# Side-chain replacements in a nanobody against Sphingopyxis FecR

The target is the anti-FecI sigma factor FecR from Sphingopyxis, and the sequence used may be a single domain of it. The site is helical, with a hydrophobic patch bordered by charged side chains.

Target sequence: MSSNGSGSKRLRIARRAIRRMEPFDRAVFLAIRFENAGYEDLAERHGMGIEEIEKAFARAVHILITTPPPPWWQIWRY

Starting nanobody (VHH): QVQLVESGGGLVQSGDSLRLSCTASGRSISNFFGGWYRQAPGKRRELVADITSRGVILYADSVKGRFTISRDNTKDTVYLQMNSLKPEDTAVYYCNAFSVEEMEGYWGKGTQVTVSS

Computed backbone of the complex, before any changes:
């Protein structure tokens, strides 16, 4: 039942980054990364051009790249 | 395993141009996001430019019109052309490659760019 500590830290970091995304960018990111959505399908679904979907995805990934992990000793200390 | 090696940094005068290159080895990065970030002393690492695997580009406002990011996937290389350099551009420039599939990023060791007035 219990997961290992490395997997738990990585998941916590990913959740922090995802929370920082603008809502539309997050929706695009989750659909592409976890639901195998296509750019054309998302563009049609949202009534937008493919470039707008591509930029939303890029903005979301930028948040992932730039979100620092929390100091684990500060979170785990108490 | 991906290793990133930057080149092209140096000391230049205000108004000069430099071209940075970042070449990946170990495995192809054609499906990765590529990017350039920079960090000046006493400041946080900040975005300069990102280019997606599909060729979509984002720039920091401070470099728009002066810097150009590009990629050549046949060489696993990402470039940054820096024109009209200013002293404010002085920083260590870091290459980033990010795999959305693996949710992992790789960083180069950085190359110093110093712009004197």
């Amino acid at each position: 039942m219990s997961s290992n500590g490395s997997g738990s830290k990585r998941l916590r970091i990913a959740r922090r980054a995802i929370r920082r995304m603008e809502p539309f960018d997050r929706a695009v990111f989750l659909a592409i990364r976890f639901e195998n959505a296509g750019y054309e399908d998302l563009a049609e679904r949202h009534g937008m051009g493919i470039e707008e979907i591509e930029k939303a995805f890029a903005r979301a990934v930028h948040i992932l790249i730039t979100t620092p992990p929390p100091p684990w000793w500060q979170i785990w200390r108490y | 395993q991906v290793q990133l090696v930057e080149s092209g940094g140096g000391l230049v005068q205000s108004g000069d141009s430099l071209r940075l290159s970042c070449t990946a080895s170990g495995r192809s990065i054609s499906n990765f996001f590529g990017g350039w970030y920079r960090q000046a002393p006493g400041k946080r690492r900040e975005l300069v430019a990102d280019i997606t695997s599909r060729g979509v580009i984002l720039y920091a406002d401070s470099v728009k019109g002066r810097f150009t990011i590009s990629r050549d996937n046949t060489k696993d290389t990402v470039y940054l052309q820096m024109n009209s350099l200013k002293p404010e551009d002085t920083a260590v420039y870091y290459c980033n490659a990010f795999s959305v599939e693996e949710m992992e990023g790789y960083w180069g060791k950085g190359t110093q760019v110093t712009v004197s007035s």

Numbering is sequential along each chain and follows no antibody scheme. The structures and binding effects here may be plausible, but all are computed rather than measured.

At the start, the binder's F33, F98, V100 and M103 cover a patch that includes target F29, F57, V61, L64 and I65. CDR2 lies along target E54 to R59, while framework Y37, L47 and W107 meet target H62, I65 and T66. Each design is built on the current lead, meaning the best so far, and compared with it.

## R to V at position 54

Replacing R with V at position 54 in CDR2 weakens predicted binding. The arginine lies against target Y39 and forms a salt bridge with target E54. Valine, short and uncharged, makes no lasting contact, which probably explains the loss.

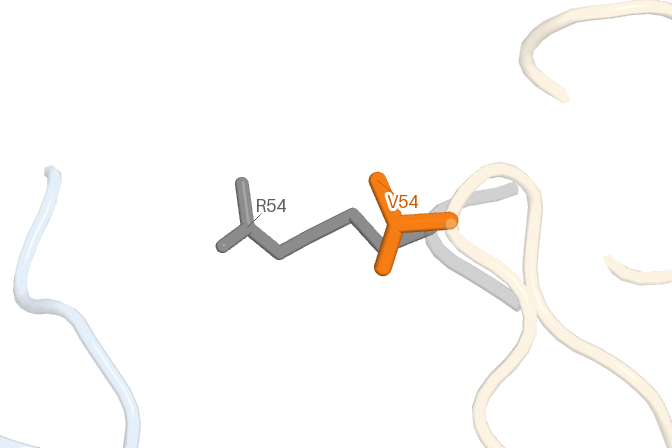
R to V at position 54, with the old binder laid onto the new pose, the old side chain gray and the new orange; target residues, blue in other close-ups, are too distant to draw. In every panel, a dashed line is a polar contact in that particular model; the text follows the consensus of the predictions, so the two can differ.

## M to L at position 103

With M to L at position 103 in CDR3, the design ranks higher and becomes the current lead. Methionine touches target F29 and L64, whereas leucine rests on target R10. Binder L58 also takes over target K55 from V56, and binder T52 leaves target A58. These exchanges do not clearly explain the gain.

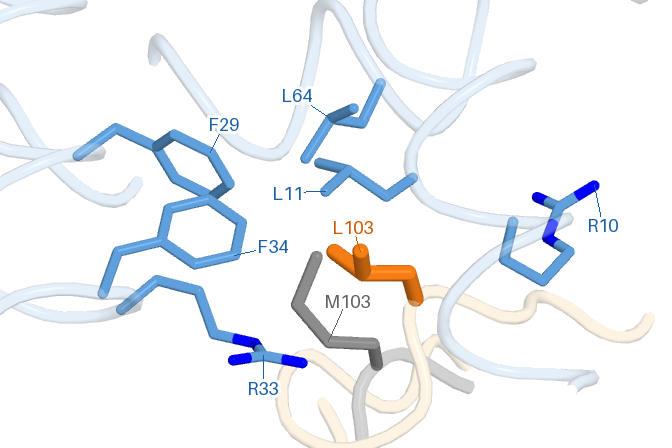
M to L at position 103, with target R10, F29, R33 and L64.

## V to T at position 56

V to T at position 56 in CDR2 leaves predicted affinity about level, so valine stays. Threonine keeps the contact with target E54, adds a hydrogen bond to it and reaches target K55. The new bond may only repay the cost of pulling polar groups out of water.

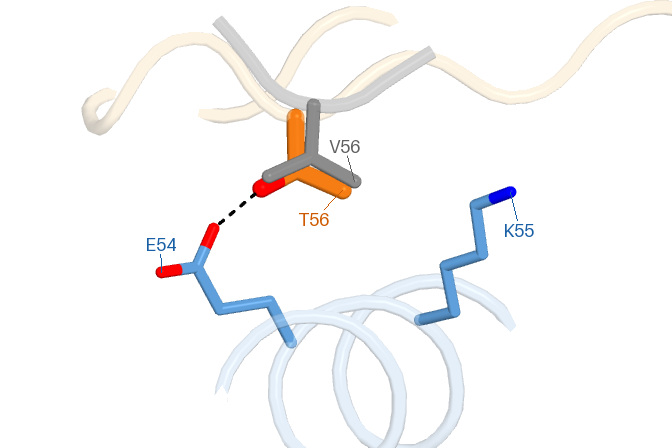
V to T at position 56, beside target E54 and K55.

## R to Q at position 54 and N to L at position 96

Combining R to Q at position 54 with N to L at position 96 makes predicted affinity fall sharply. Glutamine loses the salt bridge and only grazes target Y39, while CDR3 position 96 touches target I65 either way. The lost arginine is the likelier cause, though neither replacement is isolated.

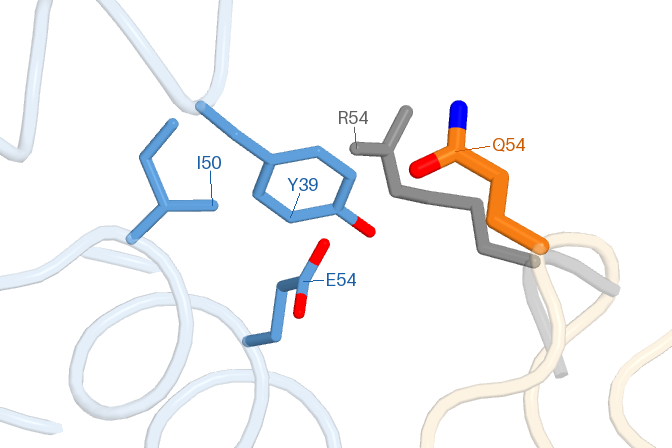
R to Q at position 54, with target Y39, I50 and E54.

## F to L at position 98

The design with F to L at position 98 ranks far lower. This CDR3 phenylalanine spans target V61, L64 and I65. The leucine variant cannot be placed reliably, so its contacts are unknown, but hydrophobicity alone seems insufficient here.

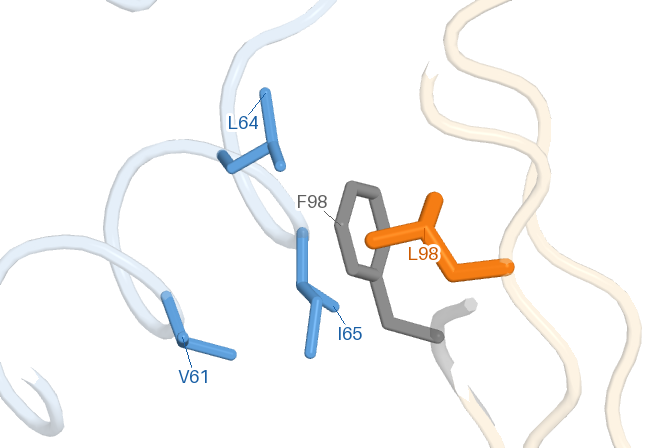
F to L at position 98, with target V61, L64 and I65.

## F to S at position 98

Predicted binding is much weaker with F to S at position 98. No dependable binding mode emerges. A small, polar serine would presumably leave bare the hydrophobic surface that the ring covers.

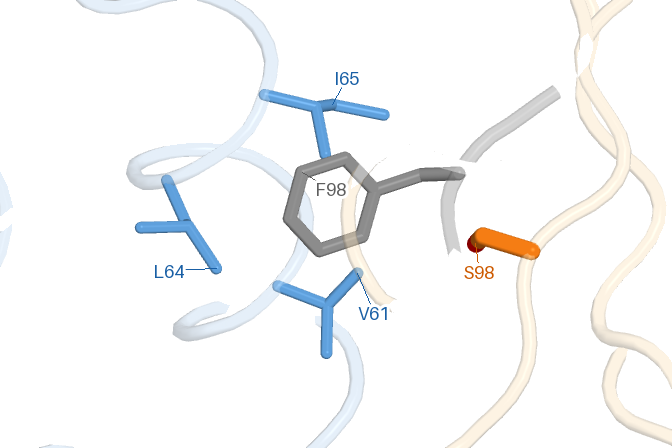
F to S at position 98, near target V61, L64 and I65.

## F to I at position 33 and L to R at position 103

Together, F to I at position 33 and L to R at position 103 underperform badly in silico. In the current lead, CDR1's F33 covers target F57, A58 and V61, and binder L103 meets target R10. An arginine beside R10 could be repelled, but the new pose is uncertain and either replacement may be responsible.

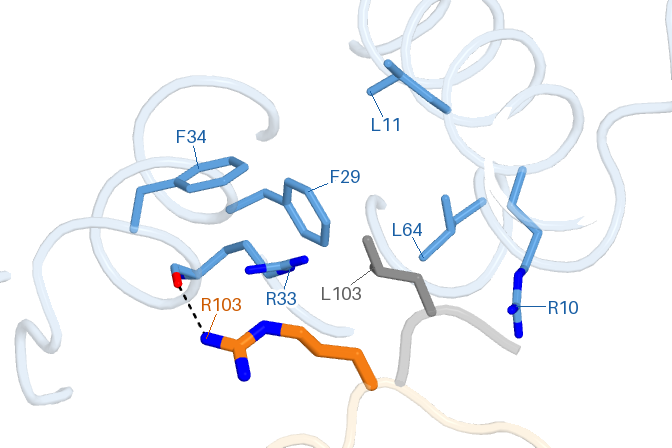
L to R at position 103, with target R10, F29, R33 and L64.

## F to M at position 32 and F to T at position 33

Predicted affinity rises with F to M at position 32 plus F to T at position 33, and both carry forward. Binder position 32 has no stable target contact before or after. Threonine keeps only target V61 of the ring's partners.

Meanwhile, binder T52 regains target A58, binder V56 replaces L58 against target K55, and binder I57 gains a backbone hydrogen bond to that lysine. Less bulk in CDR1 may let CDR2 settle better, but neither replacement can take sole credit.

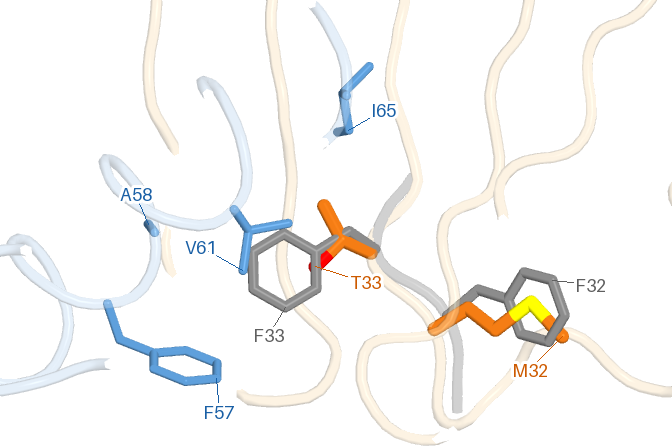
F to T at position 33 and F to M at position 32, with target F57, A58, V61 and I65.

## R to H at position 54

R to H at position 54 brings a large decrease in predicted affinity. Histidine just brushes target Y39 and forms no salt bridge with target E54, probably because it is shorter than arginine and mostly neutral.

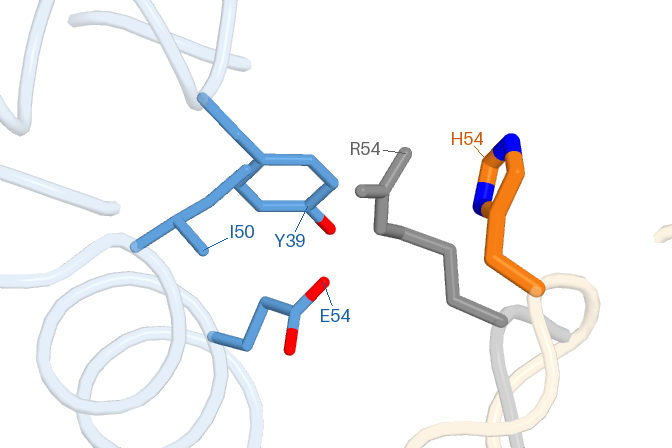
R to H at position 54, with target Y39, I50 and E54.

## T to I at position 33 and L to F at position 103

A design carrying T to I at position 33 and L to F at position 103 ranks much lower. Binder position 33 trades target V61 for F57. Binder L103, which now sits on target A14, gives way to a ring touching target F29, R33, F57 and L64.

The pose also shifts. Despite some new contacts elsewhere, binder Y37 loses its hydrogen bond to target H62, and binder T52 and R54 leave target A58 and Y39, respectively. Richer local packing may come at the expense of the overall fit.

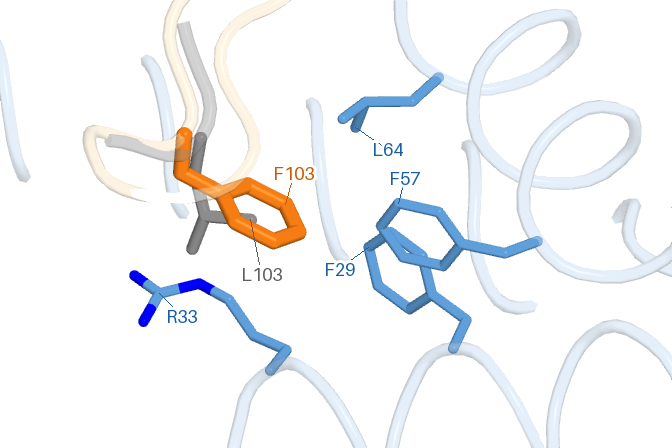
L to F at position 103, with the old binder laid onto the new pose, among target F29, R33, F57 and L64.

## V to I at position 100

Predicted affinity falls with V to I at position 100 in CDR3. Isoleucine keeps the backbone hydrogen bond to target R33 and the packing against target R33, F57 and V61, but loses target F29. The extra carbon may fit this space less well.

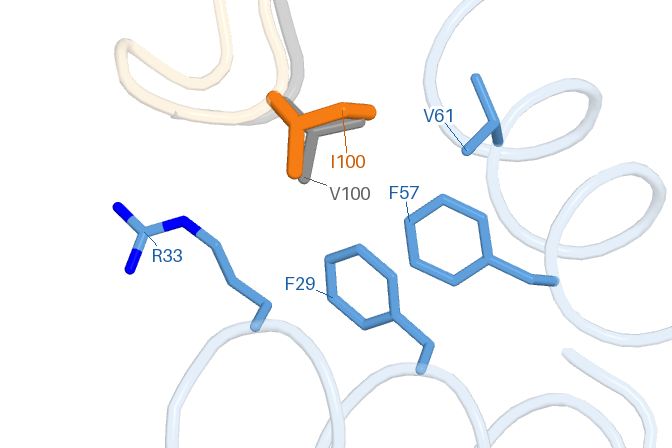
V to I at position 100, with target F29, R33, F57 and V61.

## R to V at position 54 on the current lead

In this background, R to V at position 54 makes predicted binding far weaker. Contacts with target Y39 and E54 disappear, as does the backbone bond from binder I57 to target K55. The arginine may help hold the surrounding loop in place.

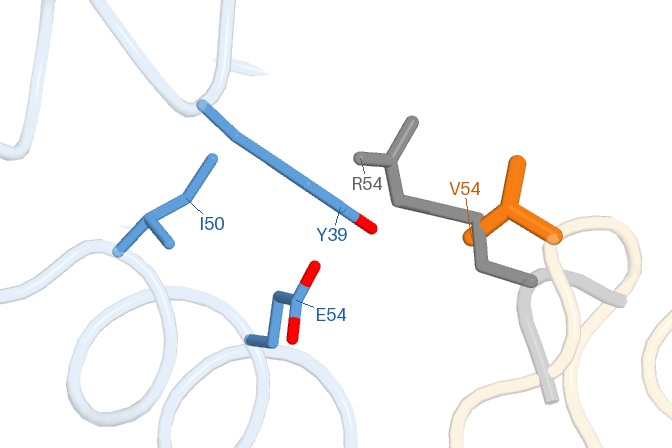
R to V at position 54, with target Y39, I50 and E54.

## F to H at position 98

F to H at position 98 underperforms by a wide margin in silico. The modelled complex is too uncertain to read contacts from. Histidine is aromatic, but probably too small and polar to replace phenylalanine on target V61, L64 and I65.

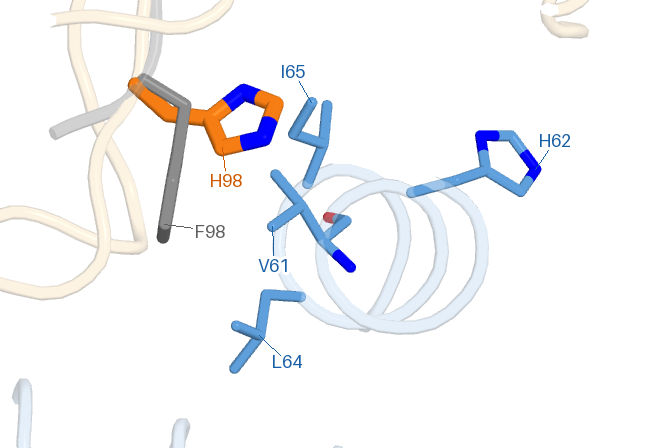
F to H at position 98, with the variant laid onto the earlier pose, beside target V61, H62, L64 and I65.

## N to F at position 96 and E to D at position 102

Pairing N to F at position 96 with E to D at position 102 decreases predicted affinity steeply. Phenylalanine meets target I65 more fully than asparagine does, but aspartate only skims target R10, where glutamate had a backbone hydrogen bond. Binder I57 loses its bond to target K55, and binder L58 leaves target R59. The effects of the two replacements cannot be separated.

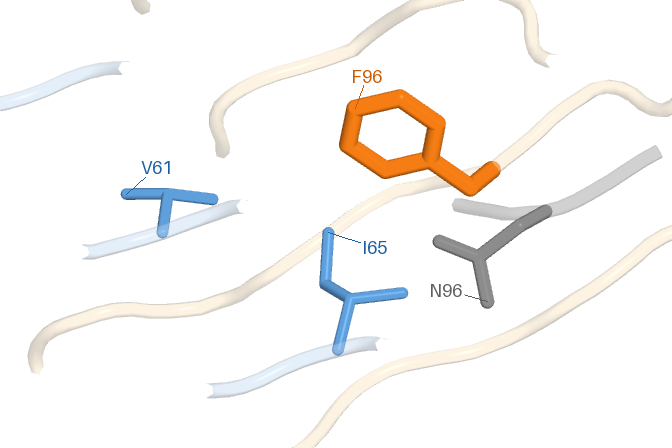
N to F at position 96, with target V61 and I65.

## R to F at position 54 and V to I at position 100

With R to F at position 54 and V to I at position 100, the design ranks far lower. It has no trustworthy pose. The isoleucine is already unfavorable alone, and phenylalanine cannot form a salt bridge with target E54, so both may contribute.

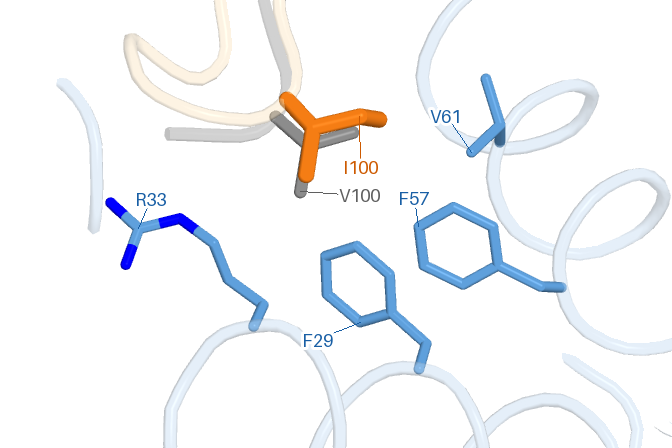
V to I at position 100, among target F29, R33, F57 and V61.

## R to L at position 54

Predicted affinity falls a long way with R to L at position 54. Leucine preserves packing against target Y39 but loses the salt bridge to target E54, which suggests that the charge pair is central to arginine's role.

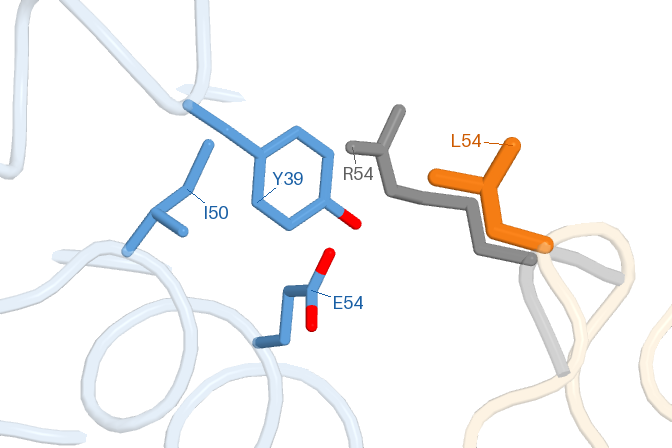
R to L at position 54, with target Y39, I50 and E54.

## I to L at position 57 and L to R at position 103

I to L at position 57 together with L to R at position 103 gives much weaker predicted binding. The old residues supply the backbone bond to target K55 and packing on target A14, and the variant cannot be positioned with confidence. Repulsion from target R10 and R33 is plausible, but this arginine is not tested alone.

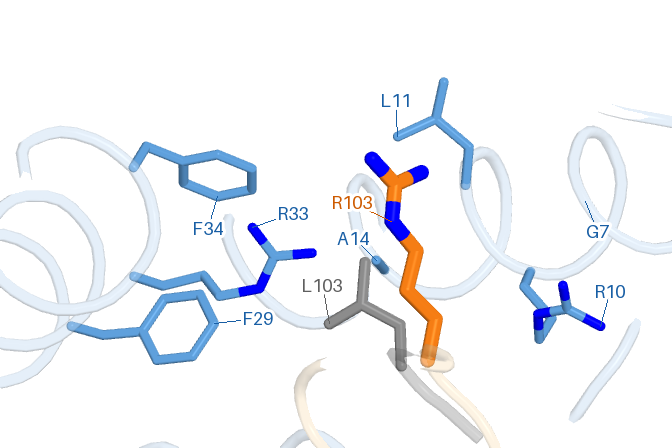
L to R at position 103, with the variant laid onto the earlier pose, near target R10, A14, F29 and R33.

## F to W at position 98

The replacement of F with W at position 98 ranks far lower. Tryptophan still reaches target V61, L64 and I65, yet binder I57 loses its backbone bond to target K55. The larger ring may disturb how the rest of the nanobody sits.

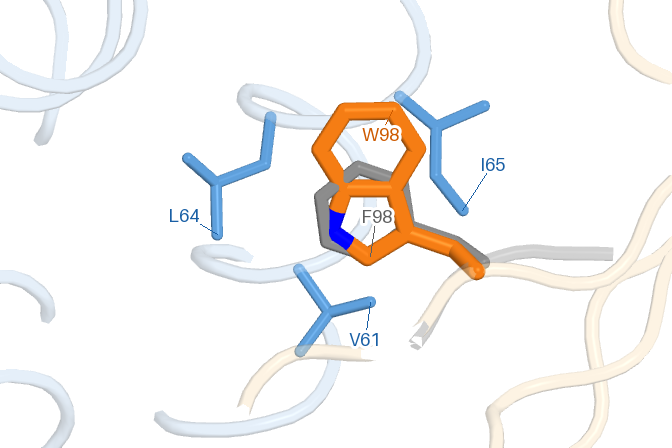
F to W at position 98, with target V61, L64 and I65.

## D to I at position 50

Predicted binding is stronger with D to I at position 50 in CDR2, and the replacement is kept. Aspartate hydrogen-bonds to target H62, whereas isoleucine nestles against target A58 and H62. Binder N96 also closes on target I65, while binder V100 leaves target V61. Burying a carboxylate here probably costs more than its hydrogen bond returns.

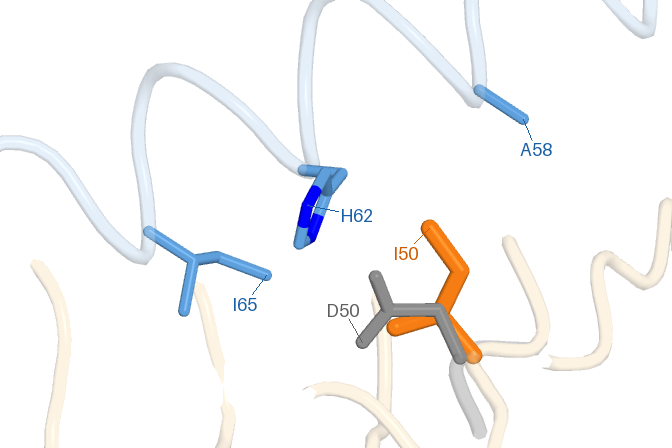
D to I at position 50, with target A58, H62 and I65.

## The best design overall

The best design carries F to M at position 32, F to T at position 33, D to I at position 50 and M to L at position 103. It far outperforms the start in silico, and its interface is predicted with confidence.

Final sequence: QVQLVESGGGLVQSGDSLRLSCTASGRSISNMTGGWYRQAPGKRRELVAIITSRGVILYADSVKGRFTISRDNTKDTVYLQMNSLKPEDTAVYYCNAFSVEELEGYWGKGTQVTVSS

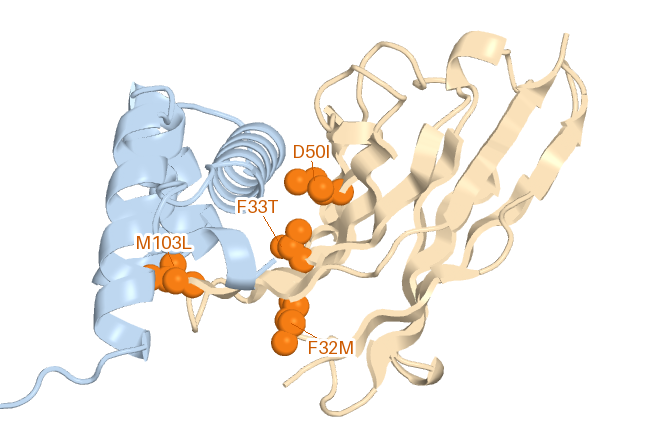
The final complex, with the target pale blue, the binder pale orange and side chains that differ from the start as orange spheres.

## What this target wants from a binder

The predictions favor a closely fitted hydrophobic center with charge pairs at its edges. Binder position 54 prefers arginine, which reaches target E54 and Y39. Position 98 prefers phenylalanine against target L64 and I65, with smaller, larger and more polar alternatives all ranking far lower.

Moderate aliphatic side chains are favored at binder I50, V100 and L103, as is the CDR1 pair M32 and T33. The final model also uses framework Y37, L47 and W107 around target H62 and I65, backbone bonds to target R10, R33 and K55, and a salt bridge from binder E104 to target R10. No replacement tests those framework residues or E104.

The predictions argue against removing the charge at binder position 54 or enlarging positions 98 and 100. Less firmly, since the evidence comes from paired replacements, they disfavor arginine or phenylalanine at 103, isoleucine at 33 and large hydrophobic residues at 96. An added contact or hydrogen bond is best judged alongside what happens to the rest of the interface.